User: What is the target, and where is the site?

Expert: It is a DUF4258 domain-containing protein from an unclassified Candidatus Omnitrophota bacterium. The site spans helices, strands and a loop, mixing charged side chains with hydrophobic ones. All structures and binding effects here are computed, not measured.

User: The binder is a nanobody, numbered sequentially along its chain, and these are the sequences.

Target: MVLKFEPWGDDPIFEWDEHNQEKIWIHGIRDFEAEECFENKHFVVPHPKAKSQPEKYRDRFIVRGITEGGRKLLVVVQHKAGTTVRVITAWEE

Starting binder: QVQLVESGGGLVQAGGSLRLSCAASGFTDSIDDVAWYRQAPGKEREWVAAIDEDGIFTKYADSVKGRFTISRDNAKNTVYLQMNSLKPEDTAVYYCYVYQGGRYWGQGTQVTVSA

Backbone model:
Amino acid sequence: MVLKFEPWGDDPIFEWDEHNQEKIWIHGIRDFEAEECFENKHFVVPHPKAKSQPEKYRDRFIVRGITEGGRKLLVVVQHKAGTTVRVITAWEE
Amino acid sequence: QVQLVESGGGLVQAGGSLRLSCAASGFTDSIDDVAWYRQAPGKEREWVAAIDEDGIFTKYADSVKGRFTISRDNAKNTVYLQMNSLKPEDTAVYYCYVYQGGRYWGQGTQVTVSA
């Protein structure tokens, strides 16, 4: 189910630390590339486990987007408070 | 004490199969995204496959796609690499890797594929 309105709004604030930056780097993805997916053509769906395990996944989403360099990414995110988004992991399609 | 331990390596004829395990201990939660790397003599360590913490997303290097399968059992805190249709070119020391409060590499397990 593609969301029509993203929970974090039009201008998310990204929560980055060494953990999530290193995590996506092992998949060959930089933090700025993950952020580009929110600005470029993309769509958002709920995490596949959101219904079966809501305690952990109800606030997690998959952003499928394109970087400025044309890479297609799957970005798994956690919606935090307000407009804040934490990238959990990211994968190139 | 946090550690990753690989096992399941050995000597196998070309066309054969091996299953590698990466067992994690000392982590407070299930291990995060895990990647397998390999290093052949005289070559740089190369990425082979990765799996996310939930086992939903996987990715493979082109050289192993269709032959290797990565999986995980979070109840055992273990990640597996099933290697089928092995080739002499797959000969290497195989390492698992996670970043989780630090960079952790296993000690490596030797895979040798004879012609």

What happens with Asp52 to Pro in the binder's CDR2?

Expert: Asp52 rests against the target's Trp91. The candidate comes out level in the prediction, so the starting design remains the parent. Proline keeps that contact while hydrogen bonds shift nearby, suggesting that the charge is dispensable here.

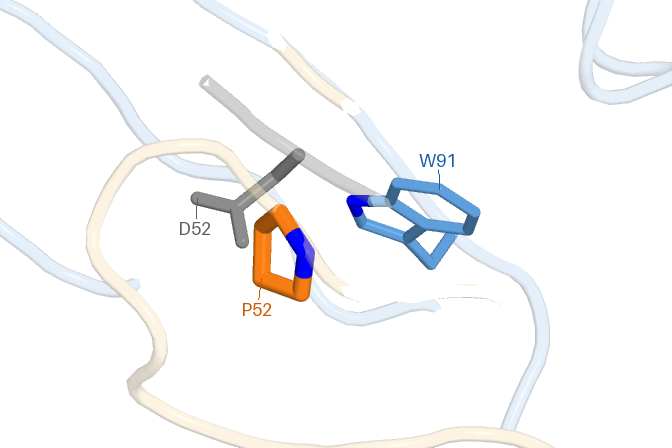
Asp52 to Pro beside Trp91, with the old side chain gray, the new one orange and target residues blue. Here and below, any dashes link polar atoms that lie close in one sampled model; the text goes by what most predictions agree on, which may be fewer bonds.

User: And Asp33 to Leu, in CDR1?

Expert: Asp33 forms a salt bridge with the target's Lys23 and hydrogen bonds with His27 and Thr89. The change is predicted to impair binding. The candidate cannot be placed reliably, but leucine can make none of those polar bonds, which probably explains the loss.

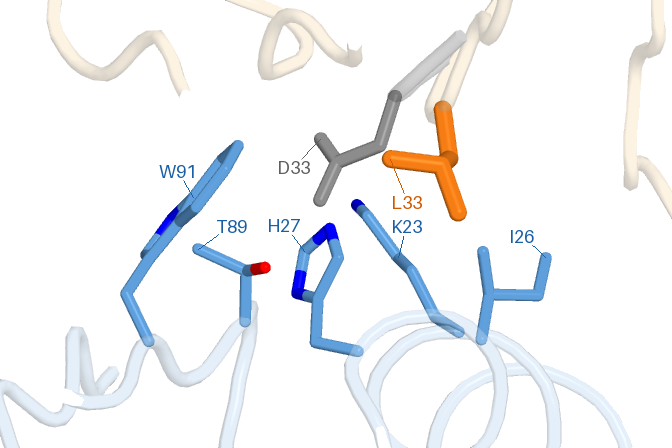
Asp33 to Leu, with the target's Lys23, His27 and Thr89.

User: What about Lys59 to His?

Expert: Lys59, in CDR2, lies against the target's Trp91. This candidate is inferior by the score. Its position is uncertain, though a shorter, stiffer histidine may lack lysine's reach along the ring.

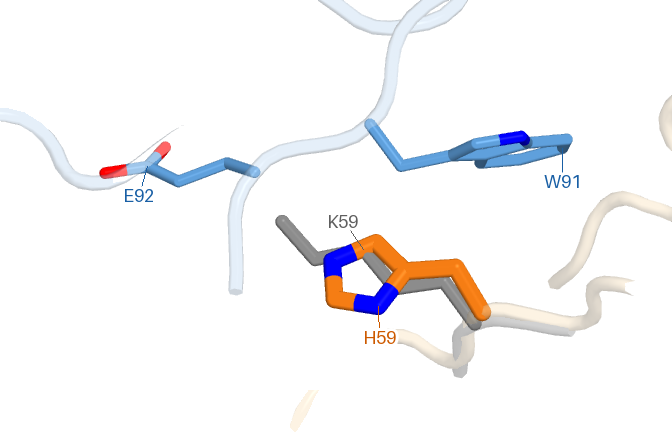
Lys59 to His, near the target's Trp91 and Glu92.

User: Suppose Asp33 to Thr comes with Thr58 to Tyr?

Expert: Asp33 holds the target's Lys23, His27 and Thr89, while Thr58 in CDR2 only grazes Trp91. The pair comes out behind in the prediction, with no dependable binding geometry. Losing the charge could matter, but the changes cannot be separated.

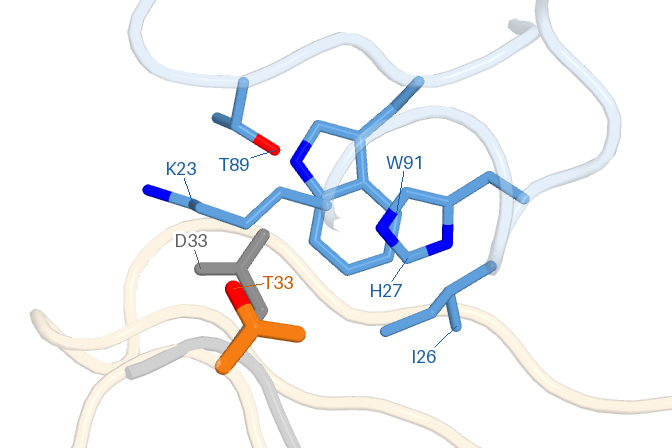
Asp33 to Thr, with the target's Lys23, His27, Thr89 and Trp91.

User: How does Ala50 to Tyr fare?

Expert: Ala50, in CDR2, sets its methyl against the target's Trp91. Tyrosine is predicted to impair binding. No trustworthy arrangement emerges, and the large ring may simply not fit.

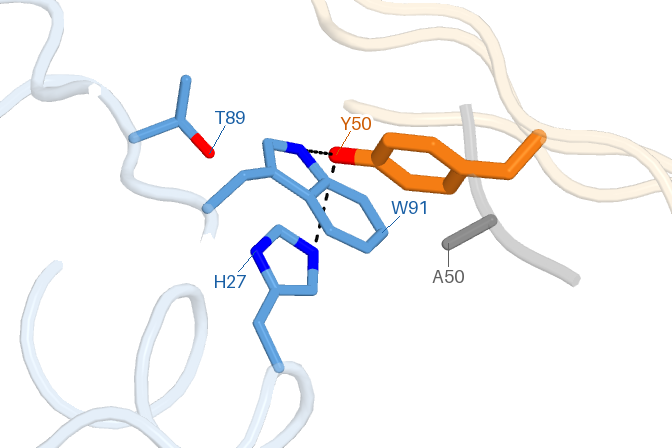
Ala50 to Tyr, near the target's His27, Thr89 and Trp91.

User: What does Tyr97 to Phe do in CDR3?

Expert: Tyr97 leans on the target's Ile26. The candidate is superior by the score and becomes the parent. Phe97 keeps the contact, the binder's Tyr99 also meets Ile26, and Asp33 reaches Trp91, although some polar bonds elsewhere disappear. A ring without a hydroxyl plausibly suits this hydrophobic spot better.

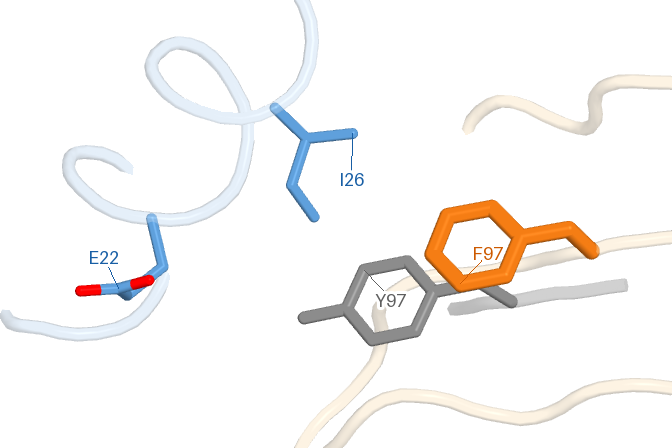
Tyr97 to Phe, with the target's Glu22 and Ile26.

User: On that parent, what about Asp33 to Ser?

Expert: Asp33 now touches the target's Trp91 besides bonding to Lys23, His27 and Thr89. Serine comes out far behind in the prediction, without a settled placement. It can form hydrogen bonds but is shorter and uncharged, so polarity alone seems insufficient.

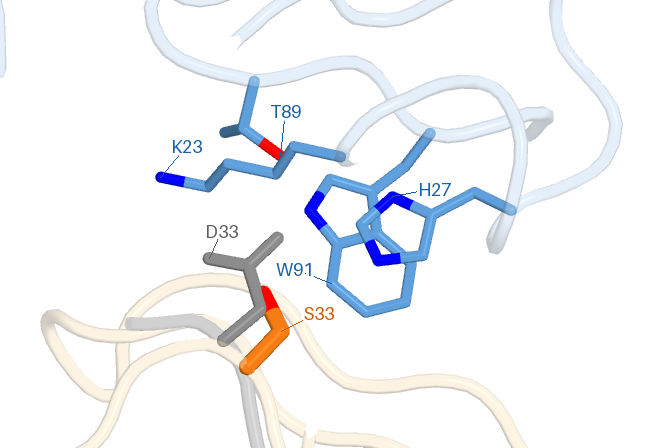
Asp33 to Ser, with the target's Lys23, His27, Thr89 and Trp91.

User: And Tyr99 to His?

Expert: Tyr99, in CDR3, covers Glu22 and Ile26 on a target helix. The change is predicted to impair binding severely. The complex is too uncertain to read, but a smaller, more polar ring probably covers that surface less well.

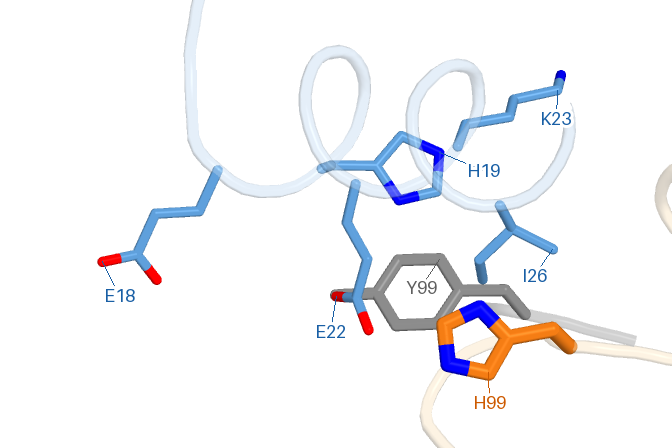
Tyr99 to His, near the target's His19, Glu22 and Ile26.

User: What if Asp33 to Ile accompanies Asp52 to Tyr?

Expert: Both aspartates touch the target's Trp91, and Asp33 also bonds to Lys23, His27 and Thr89. The combination is far inferior by the score and has no credible docking. Isoleucine cannot make those bonds and tyrosine may crowd Trp91, but neither is isolated.

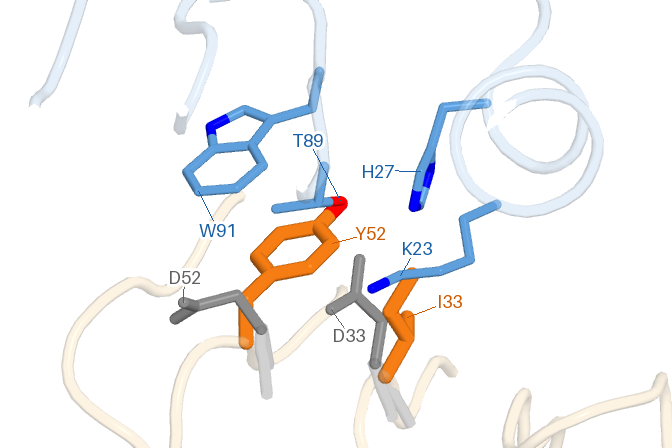
Asp33 to Ile and Asp52 to Tyr, with the target's Lys23, His27, Thr89 and Trp91.

User: How about Asp32 to Leu with Phe57 to Gln?

Expert: Asp32, in CDR1, forms a hydrogen bond with the target's His19 and a salt bridge with Lys23. Phe57, in CDR2, sits against Leu74 and Trp91. Together the changes come out well behind in the prediction, leaving the placement unresolved. One removes a charge and the other a hydrophobic ring, so either could be responsible.

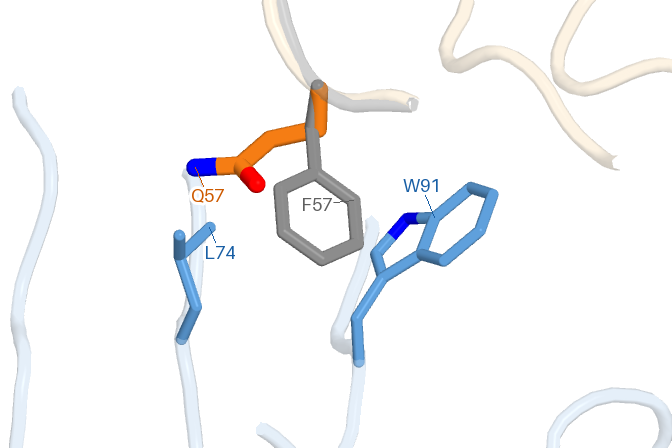
Phe57 to Gln laid onto the parent's pose, with the target's Leu74 and Trp91.

User: What happens with Asp54 to Asn?

Expert: Asp54, in CDR2, forms a hydrogen bond with the target's His47, a backbone hydrogen bond with Lys49 and a salt bridge with Arg60, and touches Tyr57. Asparagine is predicted to impair binding greatly. No reliable structure results, but since the shape is nearly the same, the missing charge is the likely cause.

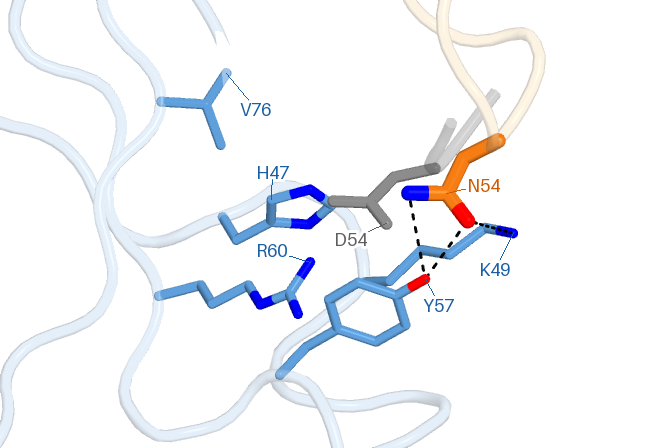
Asp54 to Asn, with the target's His47, Lys49, Tyr57 and Arg60.

User: And Gly102 to Ser?

Expert: Gly102, in CDR3, has no lasting contact with the target. The candidate comes out ahead in the prediction and becomes the parent, carrying Phe97 and Ser102. Serine makes no steady contact either, while Asp33 loses its hydrogen bond to the target's His27 and Lys59 leaves Trp91. The contacts do not explain the gain, though serine might restrain the loop.

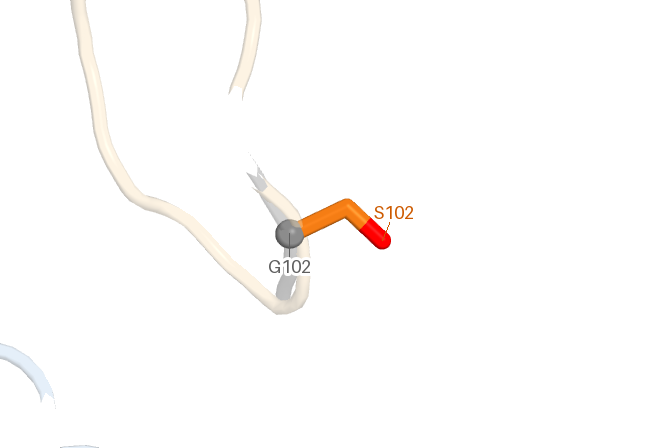
Gly102 to Ser, with no target residue close enough to draw.

User: What does Asp54 to Leu do?

Expert: Asp54 still engages the target's His47, Lys49, Tyr57 and Arg60. Leucine is far inferior by the score, and the binder's position is unclear. As with asparagine, a carboxylate seems to suit this polar, positively charged neighborhood better.

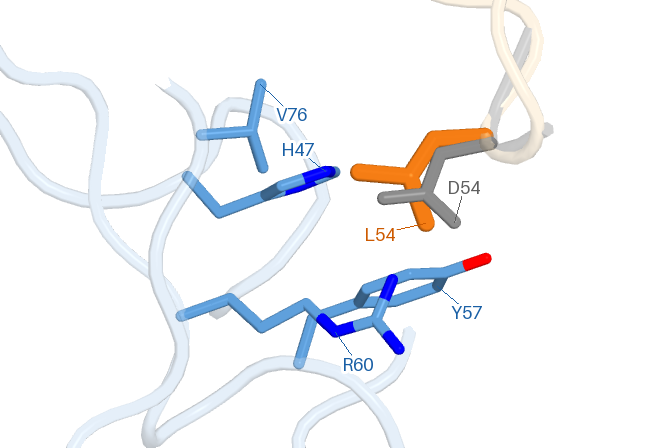
Asp54 to Leu laid onto the parent's pose, with the target's His47, Tyr57 and Arg60.

User: What about Phe97 to Tyr, with Ser102 in place?

Expert: Phe97 rests on the target's Ile26. Restoring tyrosine is predicted to impair binding sharply, and no convincing complex forms. That fits a preference for the plain ring, although the contacts do not explain why the gap is larger in this background.

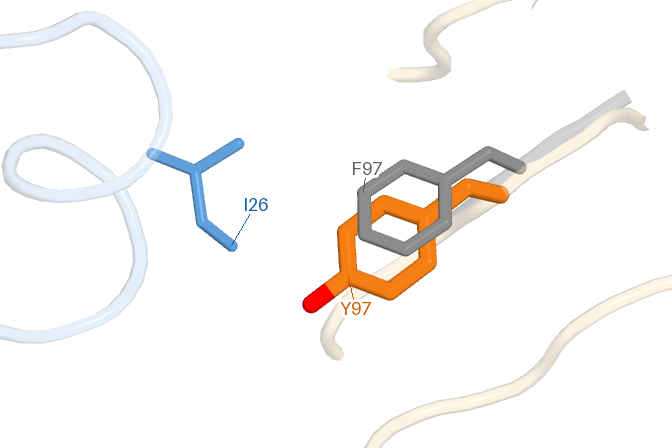
Phe97 to Tyr, beside the target's Ile26.

User: And Asp32 to Tyr?

Expert: Asp32 bonds to the target's His19 and Lys23. The candidate comes out far behind in the prediction. Tyr32 still touches Lys23 but makes neither polar bond, and the binder's Asp33 loses its own salt bridge to that lysine. Despite some new contacts elsewhere, leaving Lys23 without these acidic partners is probably costly.

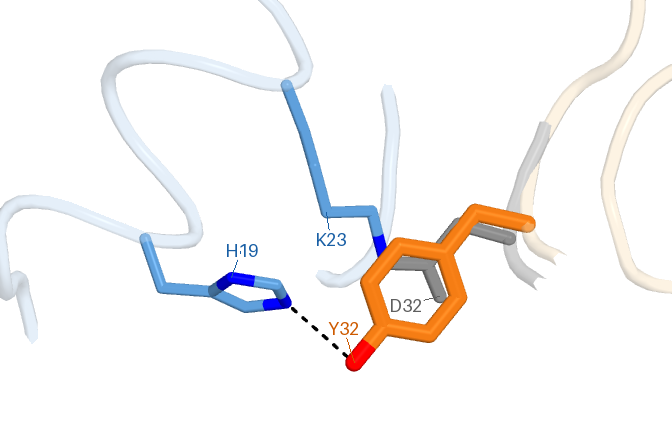
Asp32 to Tyr, with the target's His19 and Lys23.

User: How does Asp33 to Tyr fare?

Expert: In this parent, Asp33 pairs with the target's Lys23, forms a hydrogen bond with Thr89 and touches His27 and Trp91. Tyrosine is far inferior by the score. Its ring lies against Ile26, His27 and Trp91, but the salt bridge and hydrogen bond are gone. Extra bulk apparently cannot replace a compact acid, consistent with the other variants here.

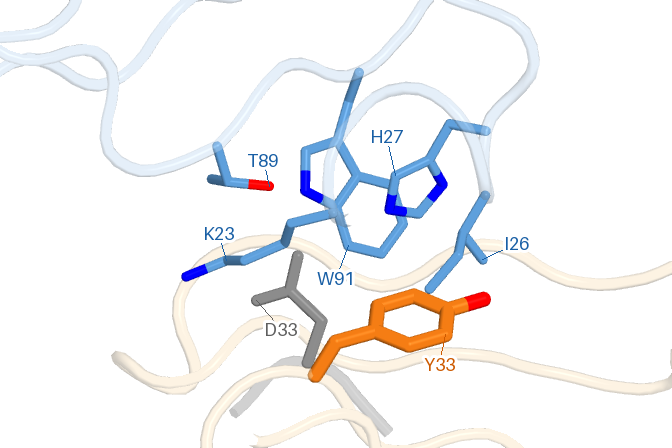
Asp33 to Tyr, with the target's Lys23, Ile26, His27, Thr89 and Trp91.

User: What about Val34 to Thr together with Asp52 to Pro?

Expert: Val34, in CDR1, makes no persistent target contact, and Asp52 touches the target's Trp91. The pair is predicted to improve binding and becomes the parent. Thr34 has no steady contact either, and Pro52 stays against Trp91. The binder's Glu53 trades salt bridges with Lys23 and Arg60 for one with Lys56 and a hydrogen bond to Tyr57, while Asp54 loses its bridge to Arg60. The loops may sit more favorably, but proline alone made little difference on a different parent, so neither change can take the credit.

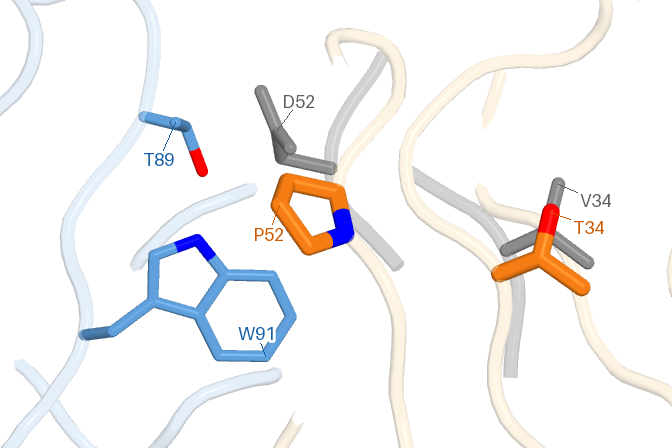
Asp52 to Pro and Val34 to Thr, with the target's Thr89 and Trp91.

User: Which design is best overall?

Expert: That last candidate, carrying Val34 to Thr, Asp52 to Pro, Tyr97 to Phe and Gly102 to Ser. It comes out far ahead of the start in the prediction, though its modelled interface is only moderately certain.

Final binder: QVQLVESGGGLVQAGGSLRLSCAASGFTDSIDDTAWYRQAPGKEREWVAAIPEDGIFTKYADSVKGRFTISRDNAKNTVYLQMNSLKPEDTAVYYCFVYQGSRYWGQGTQVTVSA

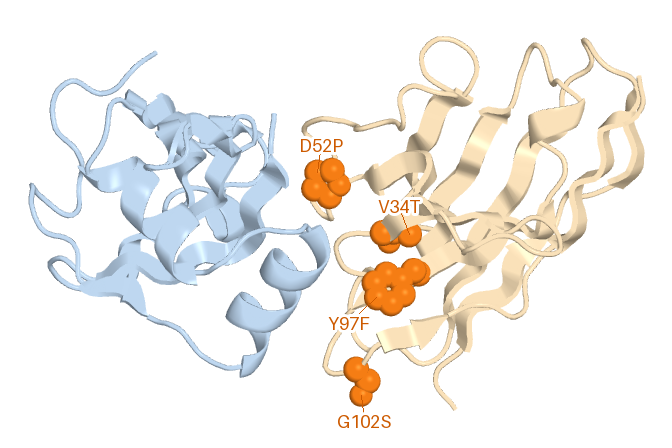
The final complex, with the target pale blue, the binder pale orange and the changed side chains as orange spheres.

User: So what does this target want from a binder?

Expert: The predictions favor aspartates at binder positions 32, 33 and 54. In the final model, Asp32 pairs with the target's Lys23, Asp33 bonds to Thr89 beside His27 and Trp91, and Asp54 bonds to His47 and Lys49. The binder's Glu53 and Arg103 add salt bridges to the target's Lys56 and Glu22, though neither is varied.

Around the target's Trp91, the predictions favor a small Ala50 and accept Pro52. The binder's Phe57 covers Trp91 and Leu74, but is never changed alone. Lysine is preferred to histidine at binder position 59, where it ends up bonding to the backbone of the target's Glu92. Over the target's Ile26, the favored rings are Phe97 and Tyr99. Ser102 helps the prediction without steady contact, and Thr34 is supported only alongside Pro52.

The changes to avoid, by these predictions, are neutral replacements for the aspartates at 32, 33 and 54, bulk at 50, a hydroxyl on the ring at 97, and histidine at 59 or 99.